Scientist: What surface does the binder cover on this target, a DUF3263 domain-containing protein from Microbacterium?

The target sequence is: MSAGRCRIEIVTPEDLLAFEARWAGHSPAKGAAIRRELHIGEARYYQLLHRAASTGDGVRADPITARRVREKLQAAQEWRTRRAMPRAAASPT

The starting minibinder, 84 residues long, is: MKERERRREEKKRELRKIFKEFIELYKELDEDGELEYSLRELLEILENAFWYITDDLSDDEREEIEELYDELEELFEEIIEKRR

Modelled complex:
Amino acid sequence: MSAGRCRIEIVTPEDLLAFEARWAGHSPAKGAAIRRELHIGEARYYQLLHRAASTGDGVRADPITARRVREKLQAAQEWRTRRAMPRAAASPT
Amino acid sequence: MKERERRREEKKRELRKIFKEFIELYKELDEDGELEYSLRELLEILENAFWYITDDLSDDEREEIEELYDELEELFEEIIEKRR
Repeated sequence: MSAGRCRIEIVTPEDLLAFEARWAGHSPAKGAAIRRELHIGEARYYQLLHRAASTGDGVRADPITARRVREKLQAAQEWRTRRAMPRAAASPT
Repeated sequence: MKERERRREEKKRELRKIFKEFIELYKELDEDGELEYSLRELLEILENAFWYITDDLSDDEREEIEELYDELEELFEEIIEKRR
């Protein structure tokens, strides 16, 4: 059995950011396009997009889109800190 | 004009759908032996997806969806703990 099966579905940071720039909003049609064009699920897409926006290769390829994605990441981190704080304190029972 | 209410309900539906896809991804990673590496990434991606899905909602509407997100996150963590 050859190794070719394991490597065919590599999606580059450039491809991810270019796709995000064309599909900037959220819609059901975007999910279908992700599966059709990239052959991955939406969960995997967001996983890879998050990394692409934070790497040097991704930022060089599309700095505007990468910044927009990073701004959403920063907002999520701030929201996460608030939630973790009440959860770690275990005060509301 | 029901567009705002329809959009909110669509966002909740999309969040449940993405959560199911995360469960499927988790099962695939578990079978491939990559589970421990990807669990924290899956939780971060779920949070990121929540923000992506709710980007056009008001703060009040987002807060209602946060309660659904909290329920789904707890369920995901319970599934992970049972596998250990």

Colleague: A mostly helical surface. One stretch of the target runs from Glu42 to Arg51, and another, rich in positive charge, from Lys72 past Trp79 to Arg83. All structures and outcomes here are computed, reflecting a model's assessment of the interface rather than measured binding.

Scientist: Take Glu21→Lys/Phe22→His/Glu41→Arg in the binder. Glu21 pairs with target Arg35 and hydrogen-bonds to the target's Glu42 backbone, Phe22 rests on target Ala43, and Glu41 engages target Gln47 and Arg51.

Colleague: Predicted affinity falls, and the binder cannot be placed reliably. Two charge reversals near target arginines may be responsible.

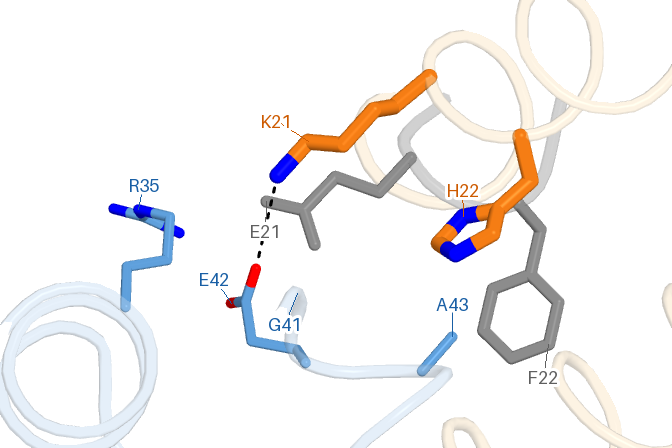
Glu21→Lys/Phe22→His near target Arg35, Glu42 and Ala43, with old side chains gray, new ones orange and target residues blue. In every panel, a dashed line is a polar contact in that particular model; the description keeps to bonds found in a majority of the models.

Scientist: What about Glu66→Met/Glu73→Asp? In helix 3, Glu66 touches and hydrogen-bonds to target Trp79, while Glu73 has no stable partner.

Colleague: Predicted affinity is essentially unchanged. Met66 still lies against that tryptophan, so the hydrogen bond seems dispensable. The starting design stays.

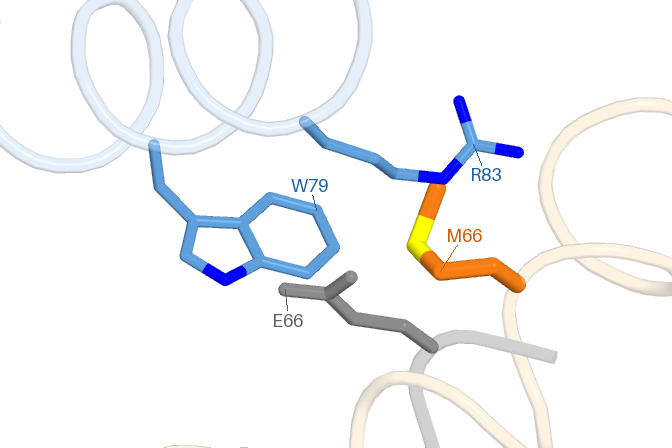
Glu66→Met beside target Trp79 and Arg83.

Scientist: And Ile18→Val/Leu25→Arg/Glu77→Arg? Ile18 grazes target Glu42, Leu25 grazes target Ala43 and Arg44, and Glu77 makes no lasting contact.

Colleague: Predicted affinity falls, with no trustworthy structure to inspect. Arg25 might be repelled by target Arg44, but that is conjecture.

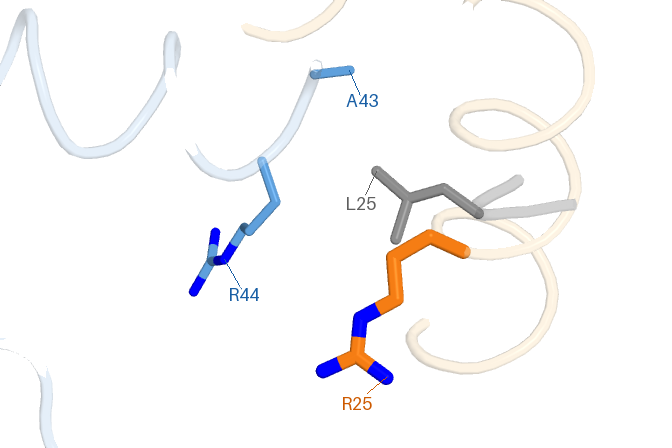
Leu25→Arg beside target Ala43 and Arg44.

Scientist: How does Glu41→Arg/Asn48→Phe fare? In helix 2, Glu41 bonds with target Gln47 and Arg51, and Asn48 just reaches target Lys72 and Leu73.

Colleague: Predicted affinity rises sharply, making this the best design so far. Phe48 nestles among target Tyr46, Leu49, His50, Val69, Lys72 and Leu73, while Arg41 only brushes target His50. The ring probably fills a largely nonpolar pocket, though this variant alone cannot separate the replacements.

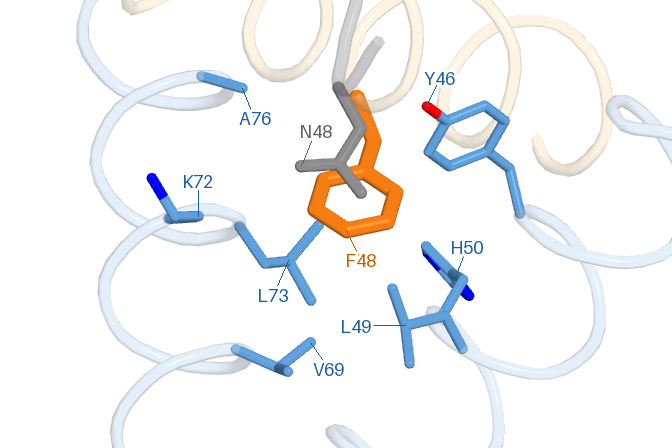
Asn48→Phe among target Tyr46, Leu49, His50, Val69, Lys72 and Leu73.

Scientist: From there, consider Phe22→Ala/Glu44→Lys/Tyr69→Phe. Phe22 sits on target Ala43, Glu44 skims target His50, and Tyr69 meets target Trp79 and Arg83.

Colleague: Predicted affinity falls. Ala22 hardly reaches target Ala43, Lys44 has no partner, and Phe69 keeps only target Arg83. Reduced packing and added positive charge could both contribute.

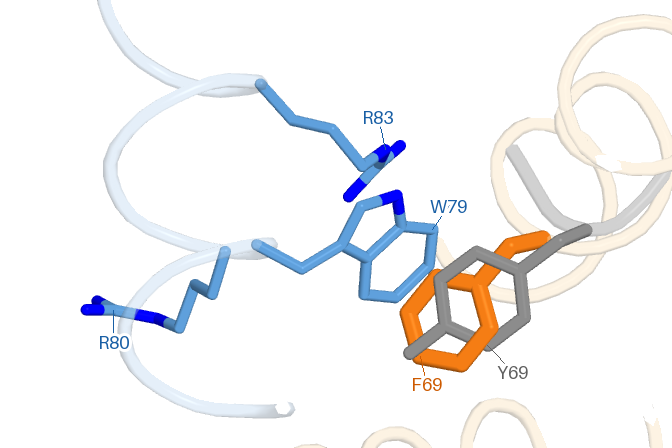
Tyr69→Phe near target Trp79, Arg80 and Arg83.

Scientist: What does Arg41→Glu do alone? The arginine makes only glancing contact with target His50.

Colleague: Predicted affinity rises, and this becomes the best design so far. Glu41 has no persistent contact, so direct bonds don't explain it, although an acid may suit the positive neighborhood. Phe48 is now the only difference from the start, which credits it with the earlier gain.

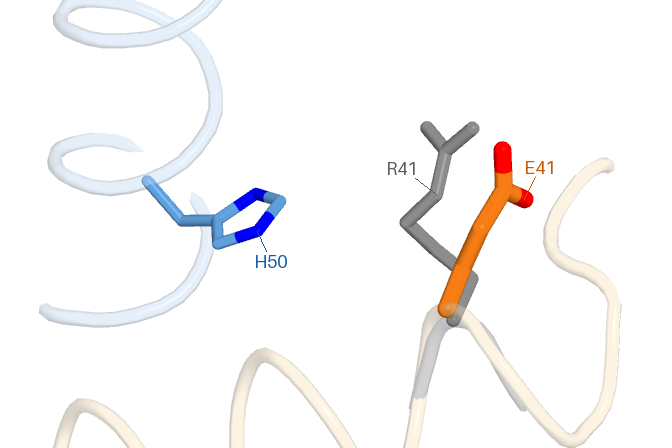
Arg41→Glu near target His50.

Scientist: Take Tyr37→Phe/Ile45→Leu/Glu66→Lys. Tyr37, in a loop, hydrogen-bonds to target Gln47 and Arg51. Ile45 lies against target Gln47 and His50, and Glu66 engages target Trp79 and Arg83.

Colleague: There is a steep fall in predicted affinity. Leu45 keeps the same neighbors, but Phe37 lacks the bonding hydroxyl, and Lys66 retains packing without the hydrogen bond or salt bridge. Those polar losses are plausible causes.

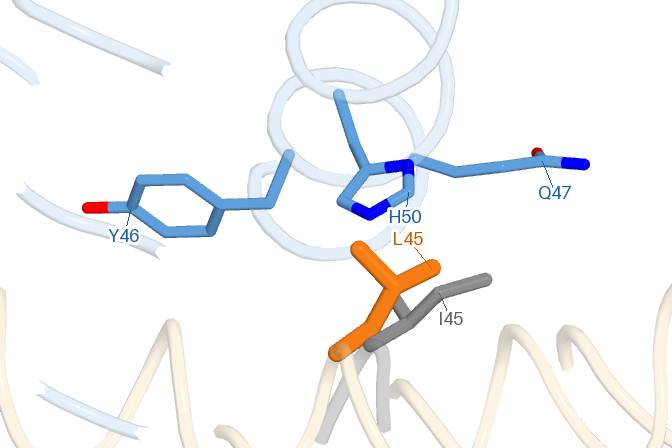
Ile45→Leu against target Tyr46, Gln47 and His50.

Scientist: And Ile45→Arg/Ile53→Tyr/Asp55→Ala? Ile45 covers target Gln47 and His50, Ile53 touches target His26 and Tyr46, and Asp55 pairs with target Lys72.

Colleague: Predicted affinity falls. Tyr53 gains a hydrogen bond to target Glu42, but Arg45 approaches target Arg51 and Ala55 gives up the salt bridge. Poorer charge matching may outweigh the gain.

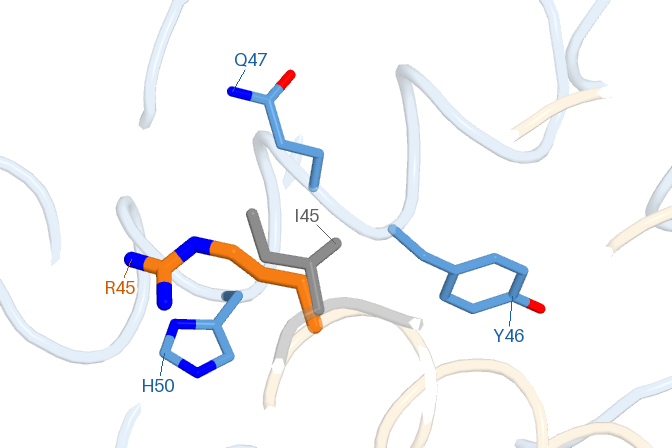
Ile45→Arg against target Tyr46, Gln47 and His50.

Scientist: What about Ile45→Met/Glu66→Pro/Glu77→His? Ile45 again starts on target Gln47 and His50, Glu66 on target Trp79 and Arg83, and Glu77 is free.

Colleague: Predicted affinity falls a long way. Met45 keeps only target Gln47, and neither Pro66 nor His77 holds a contact. Proline lacks a backbone amide hydrogen and may also disrupt helix 3.

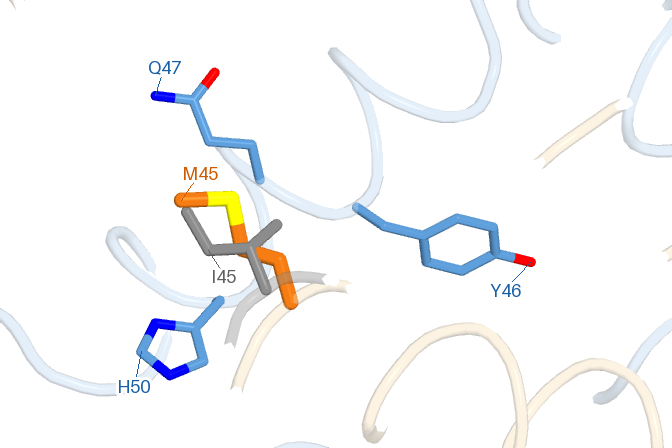
Ile45→Met near target Tyr46, Gln47 and His50.

Scientist: Consider Glu21→Gln/Leu46→Gln/Trp51→Leu. Glu21 pairs with target Arg35 but sits near the target's acidic Glu42. Leu46 has no regular partner, and Trp51 spans target Ala75, Ala76 and Trp79.

Colleague: Predicted affinity rises, so all three enter the best design so far. Gln21 hydrogen-bonds to the target backbone at Glu42 and Ala43, Leu51 settles on target Lys72 and Ala76, and Gln46 stays free. The amide may relieve repulsion, or leucine may fit more easily, but neither is isolated.

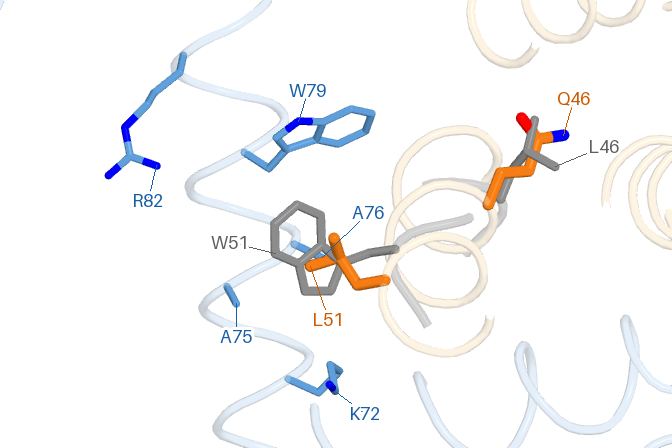
Trp51→Leu/Leu46→Gln with target Lys72, Ala75, Ala76 and Trp79.

Scientist: How does Arg40→Ile/Glu47→Asp compare? Arg40 is near target Arg80. Glu47 leans on target Trp79 and Arg80, forming salt bridges to target Arg80 and Arg83.

Colleague: Predicted affinity falls. Ile40 finds no partner, and the shorter Asp47 loses the bridge to target Arg83. Contacts also slip elsewhere, perhaps because aspartate supports a helix less well.

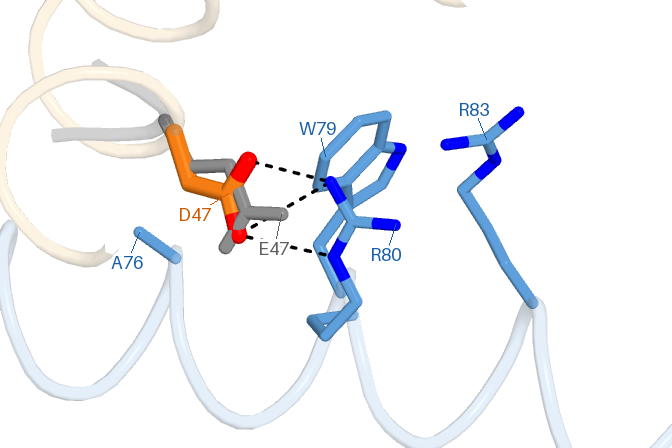
Glu47→Asp near target Trp79, Arg80 and Arg83.

Scientist: And Ser38→Thr/Tyr52→Leu/Glu74→Arg? Only Tyr52 consistently meets the target, at Glu20, Tyr46, Leu49 and Lys72.

Colleague: This variant's predicted affinity falls sharply. Leu52 touches target Gly25, Tyr46 and Lys72 but misses target Glu20 and Leu49, and the other two remain unengaged. Leucine probably cannot fill the ring's space.

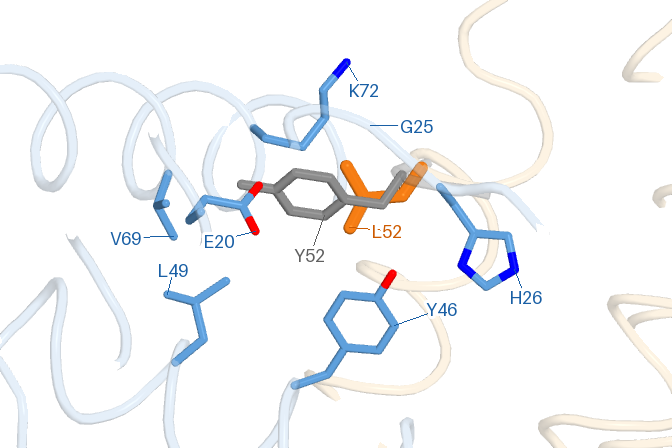
Tyr52→Leu among target Glu20, Gly25, Tyr46, Leu49 and Lys72.

Scientist: Take Leu43→Lys/Glu47→Ala. Leu43 has no settled contact, while Glu47 engages target Trp79, Arg80 and Arg83.

Colleague: Predicted affinity holds about level, and the variant isn't kept. Ala47 still touches target Trp79 and Arg80, and Lys43 comes near that arginine. Glu47's salt bridges look expendable, though new bonds elsewhere, including binder Lys17 with target Glu42, may compensate.

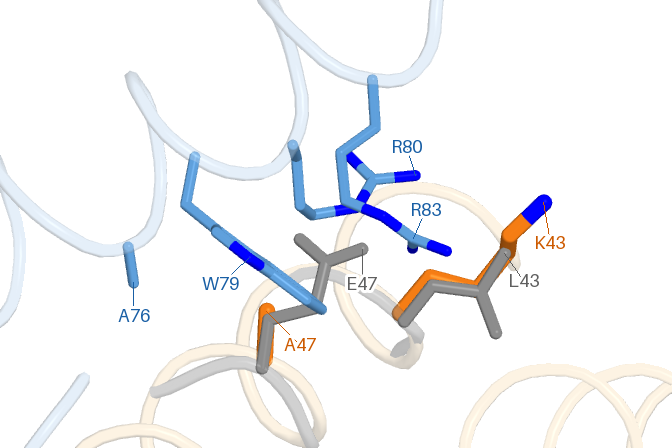
Glu47→Ala/Leu43→Lys near target Trp79, Arg80 and Arg83.

Scientist: What about Glu47→Gln/Tyr69→Phe/Glu73→Ser? Glu47 bridges to target Arg80 and Arg83, Tyr69 rests on target Trp79 and Arg83, and Glu73 now pairs with target Arg83.

Colleague: Again there is little change in predicted affinity, and nothing carries forward. Gln47 keeps its packing, Phe69 keeps target Trp79, and Ser73 is free. Binder Glu44 gains hydrogen bonds to target His50 and Gln77, possibly offsetting the lost bridges.

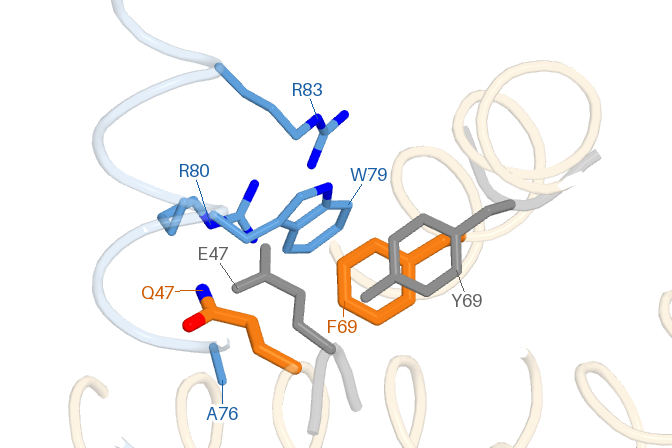
Glu47→Gln/Tyr69→Phe near target Trp79, Arg80 and Arg83.

Scientist: And Ala49→Val? The alanine sits against target Tyr46.

Colleague: Predicted affinity falls. Val49 keeps that contact, but binder Ile18 loses target Tyr46 and binder Phe48 loses target His50. The branched side chain may nudge the helices out of position.

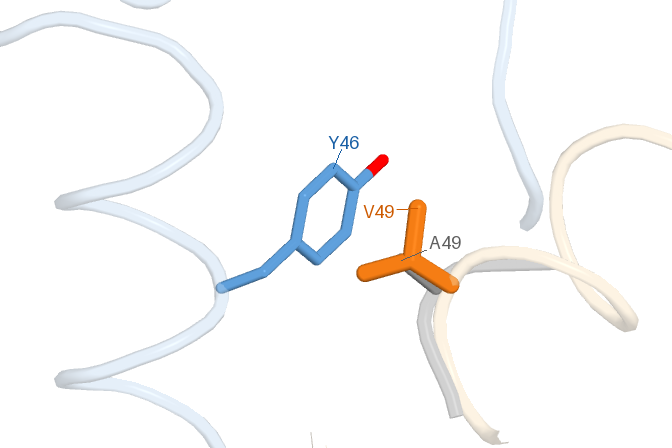
Ala49→Val against target Tyr46.

Scientist: Consider Glu14→Ile/Gln21→Leu/Leu25→Val in helix 1. Glu14 hydrogen-bonds to target His26 and Gln21 to the target backbone, while Leu25 covers target Ala43, Arg44 and Gln47.

Colleague: Predicted affinity falls heavily. Ile14 disengages, Leu21 merely rests on target Glu42, and Val25 reaches only target Ala43. Lost hydrogen bonds and thinner packing probably add up.

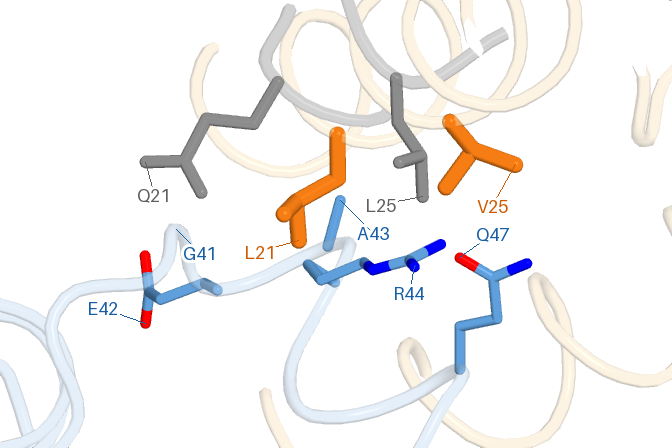
Leu25→Val/Gln21→Leu near target Glu42, Ala43, Arg44 and Gln47.

Scientist: What does Tyr37→Glu do? The tyrosine lies on target Gln47 and hydrogen-bonds to it and to target Arg51.

Colleague: It brings a large fall in predicted affinity. Glu37 forms no lasting contact, despite the nearby arginine. Opposite charge apparently cannot substitute for a ring that packs while positioning a hydroxyl.

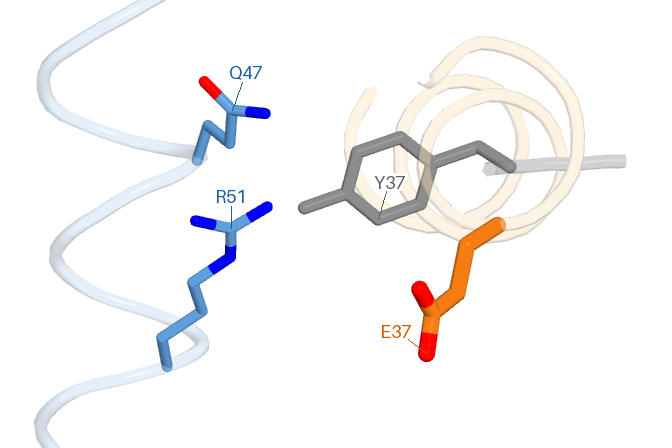
Tyr37→Glu near target Gln47 and Arg51.

Scientist: And Glu34→Asp/Tyr52→Leu? Glu34 is an unengaged loop residue, and Tyr52 sits among target Glu20, Tyr46, Leu49 and Lys72.

Colleague: Predicted affinity falls steeply. Asp34 grazes target Arg51, Leu52 keeps only target Tyr46 and Lys72, and binder Phe48 loses target His50 and Val69. Both variants containing Leu52 fare badly, which implicates it without isolating it.

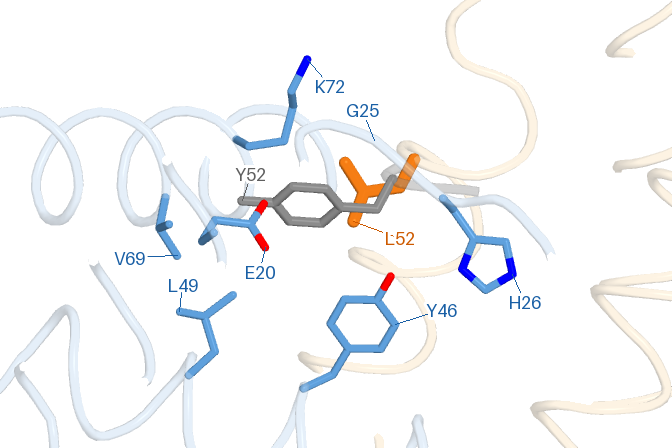
Tyr52→Leu among target Glu20, Tyr46, Leu49, Val69 and Lys72.

Scientist: How about Glu73→Leu? The glutamate forms a salt bridge with target Arg83.

Colleague: Predicted affinity falls, and Leu73 has no partner. Serine also lost that bridge in a variant that held level, so the bridge alone doesn't explain it. An exposed nonpolar side chain may be unfavorable here.

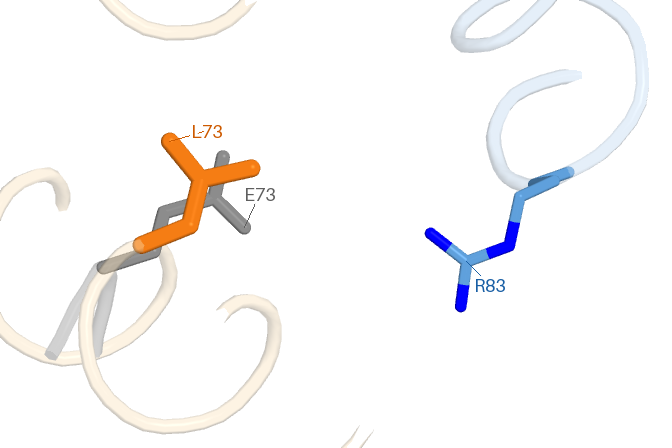
Glu73→Leu near target Arg83.

Scientist: Which design comes out best overall?

Colleague: The one carrying Glu21→Gln/Leu46→Gln/Asn48→Phe/Trp51→Leu, with a confidently modelled interface and predicted affinity far above the start.

Its sequence is: MKERERRREEKKRELRKIFKQFIELYKELDEDGELEYSLRELLEIQEFAFLYITDDLSDDEREEIEELYDELEELFEEIIEKRR

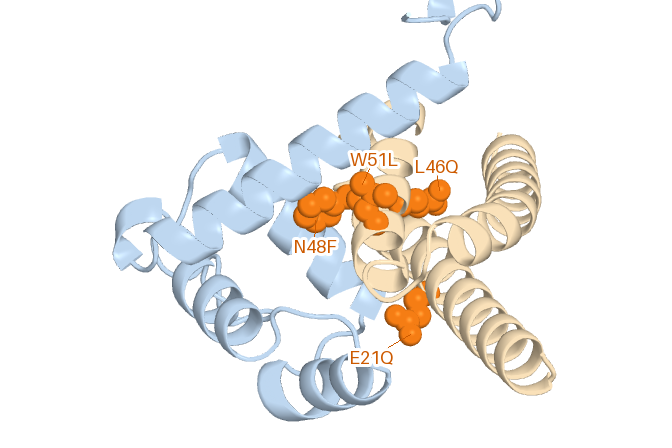
The final complex, with the target pale blue, the binder pale orange and side chains that differ from the start as orange spheres.

Scientist: So what does this target want from a binder?

Colleague: Most clearly, the predictions favor phenylalanine at binder position 48, in the pocket around target Leu49, Val69 and Leu73. They also favor Tyr52 beside it, Tyr37 bonding to target Gln47 and Arg51, and a small Ala49 against target Tyr46. Grouped replacements give weaker support to Gln21 on the target backbone and to nonpolar packing by Leu25, Ile45 and Leu51.

On the binder's periphery, glutamate is preferred to arginine at 41 and to leucine at 73, although several salt bridges to target Arg80 and Arg83 appear negotiable. The predictions argue against trading away the rings at 37 and 52 or enlarging 49 and, less directly, against proline in helix 3 or new positive charge near target Arg35, Arg44 and Arg51.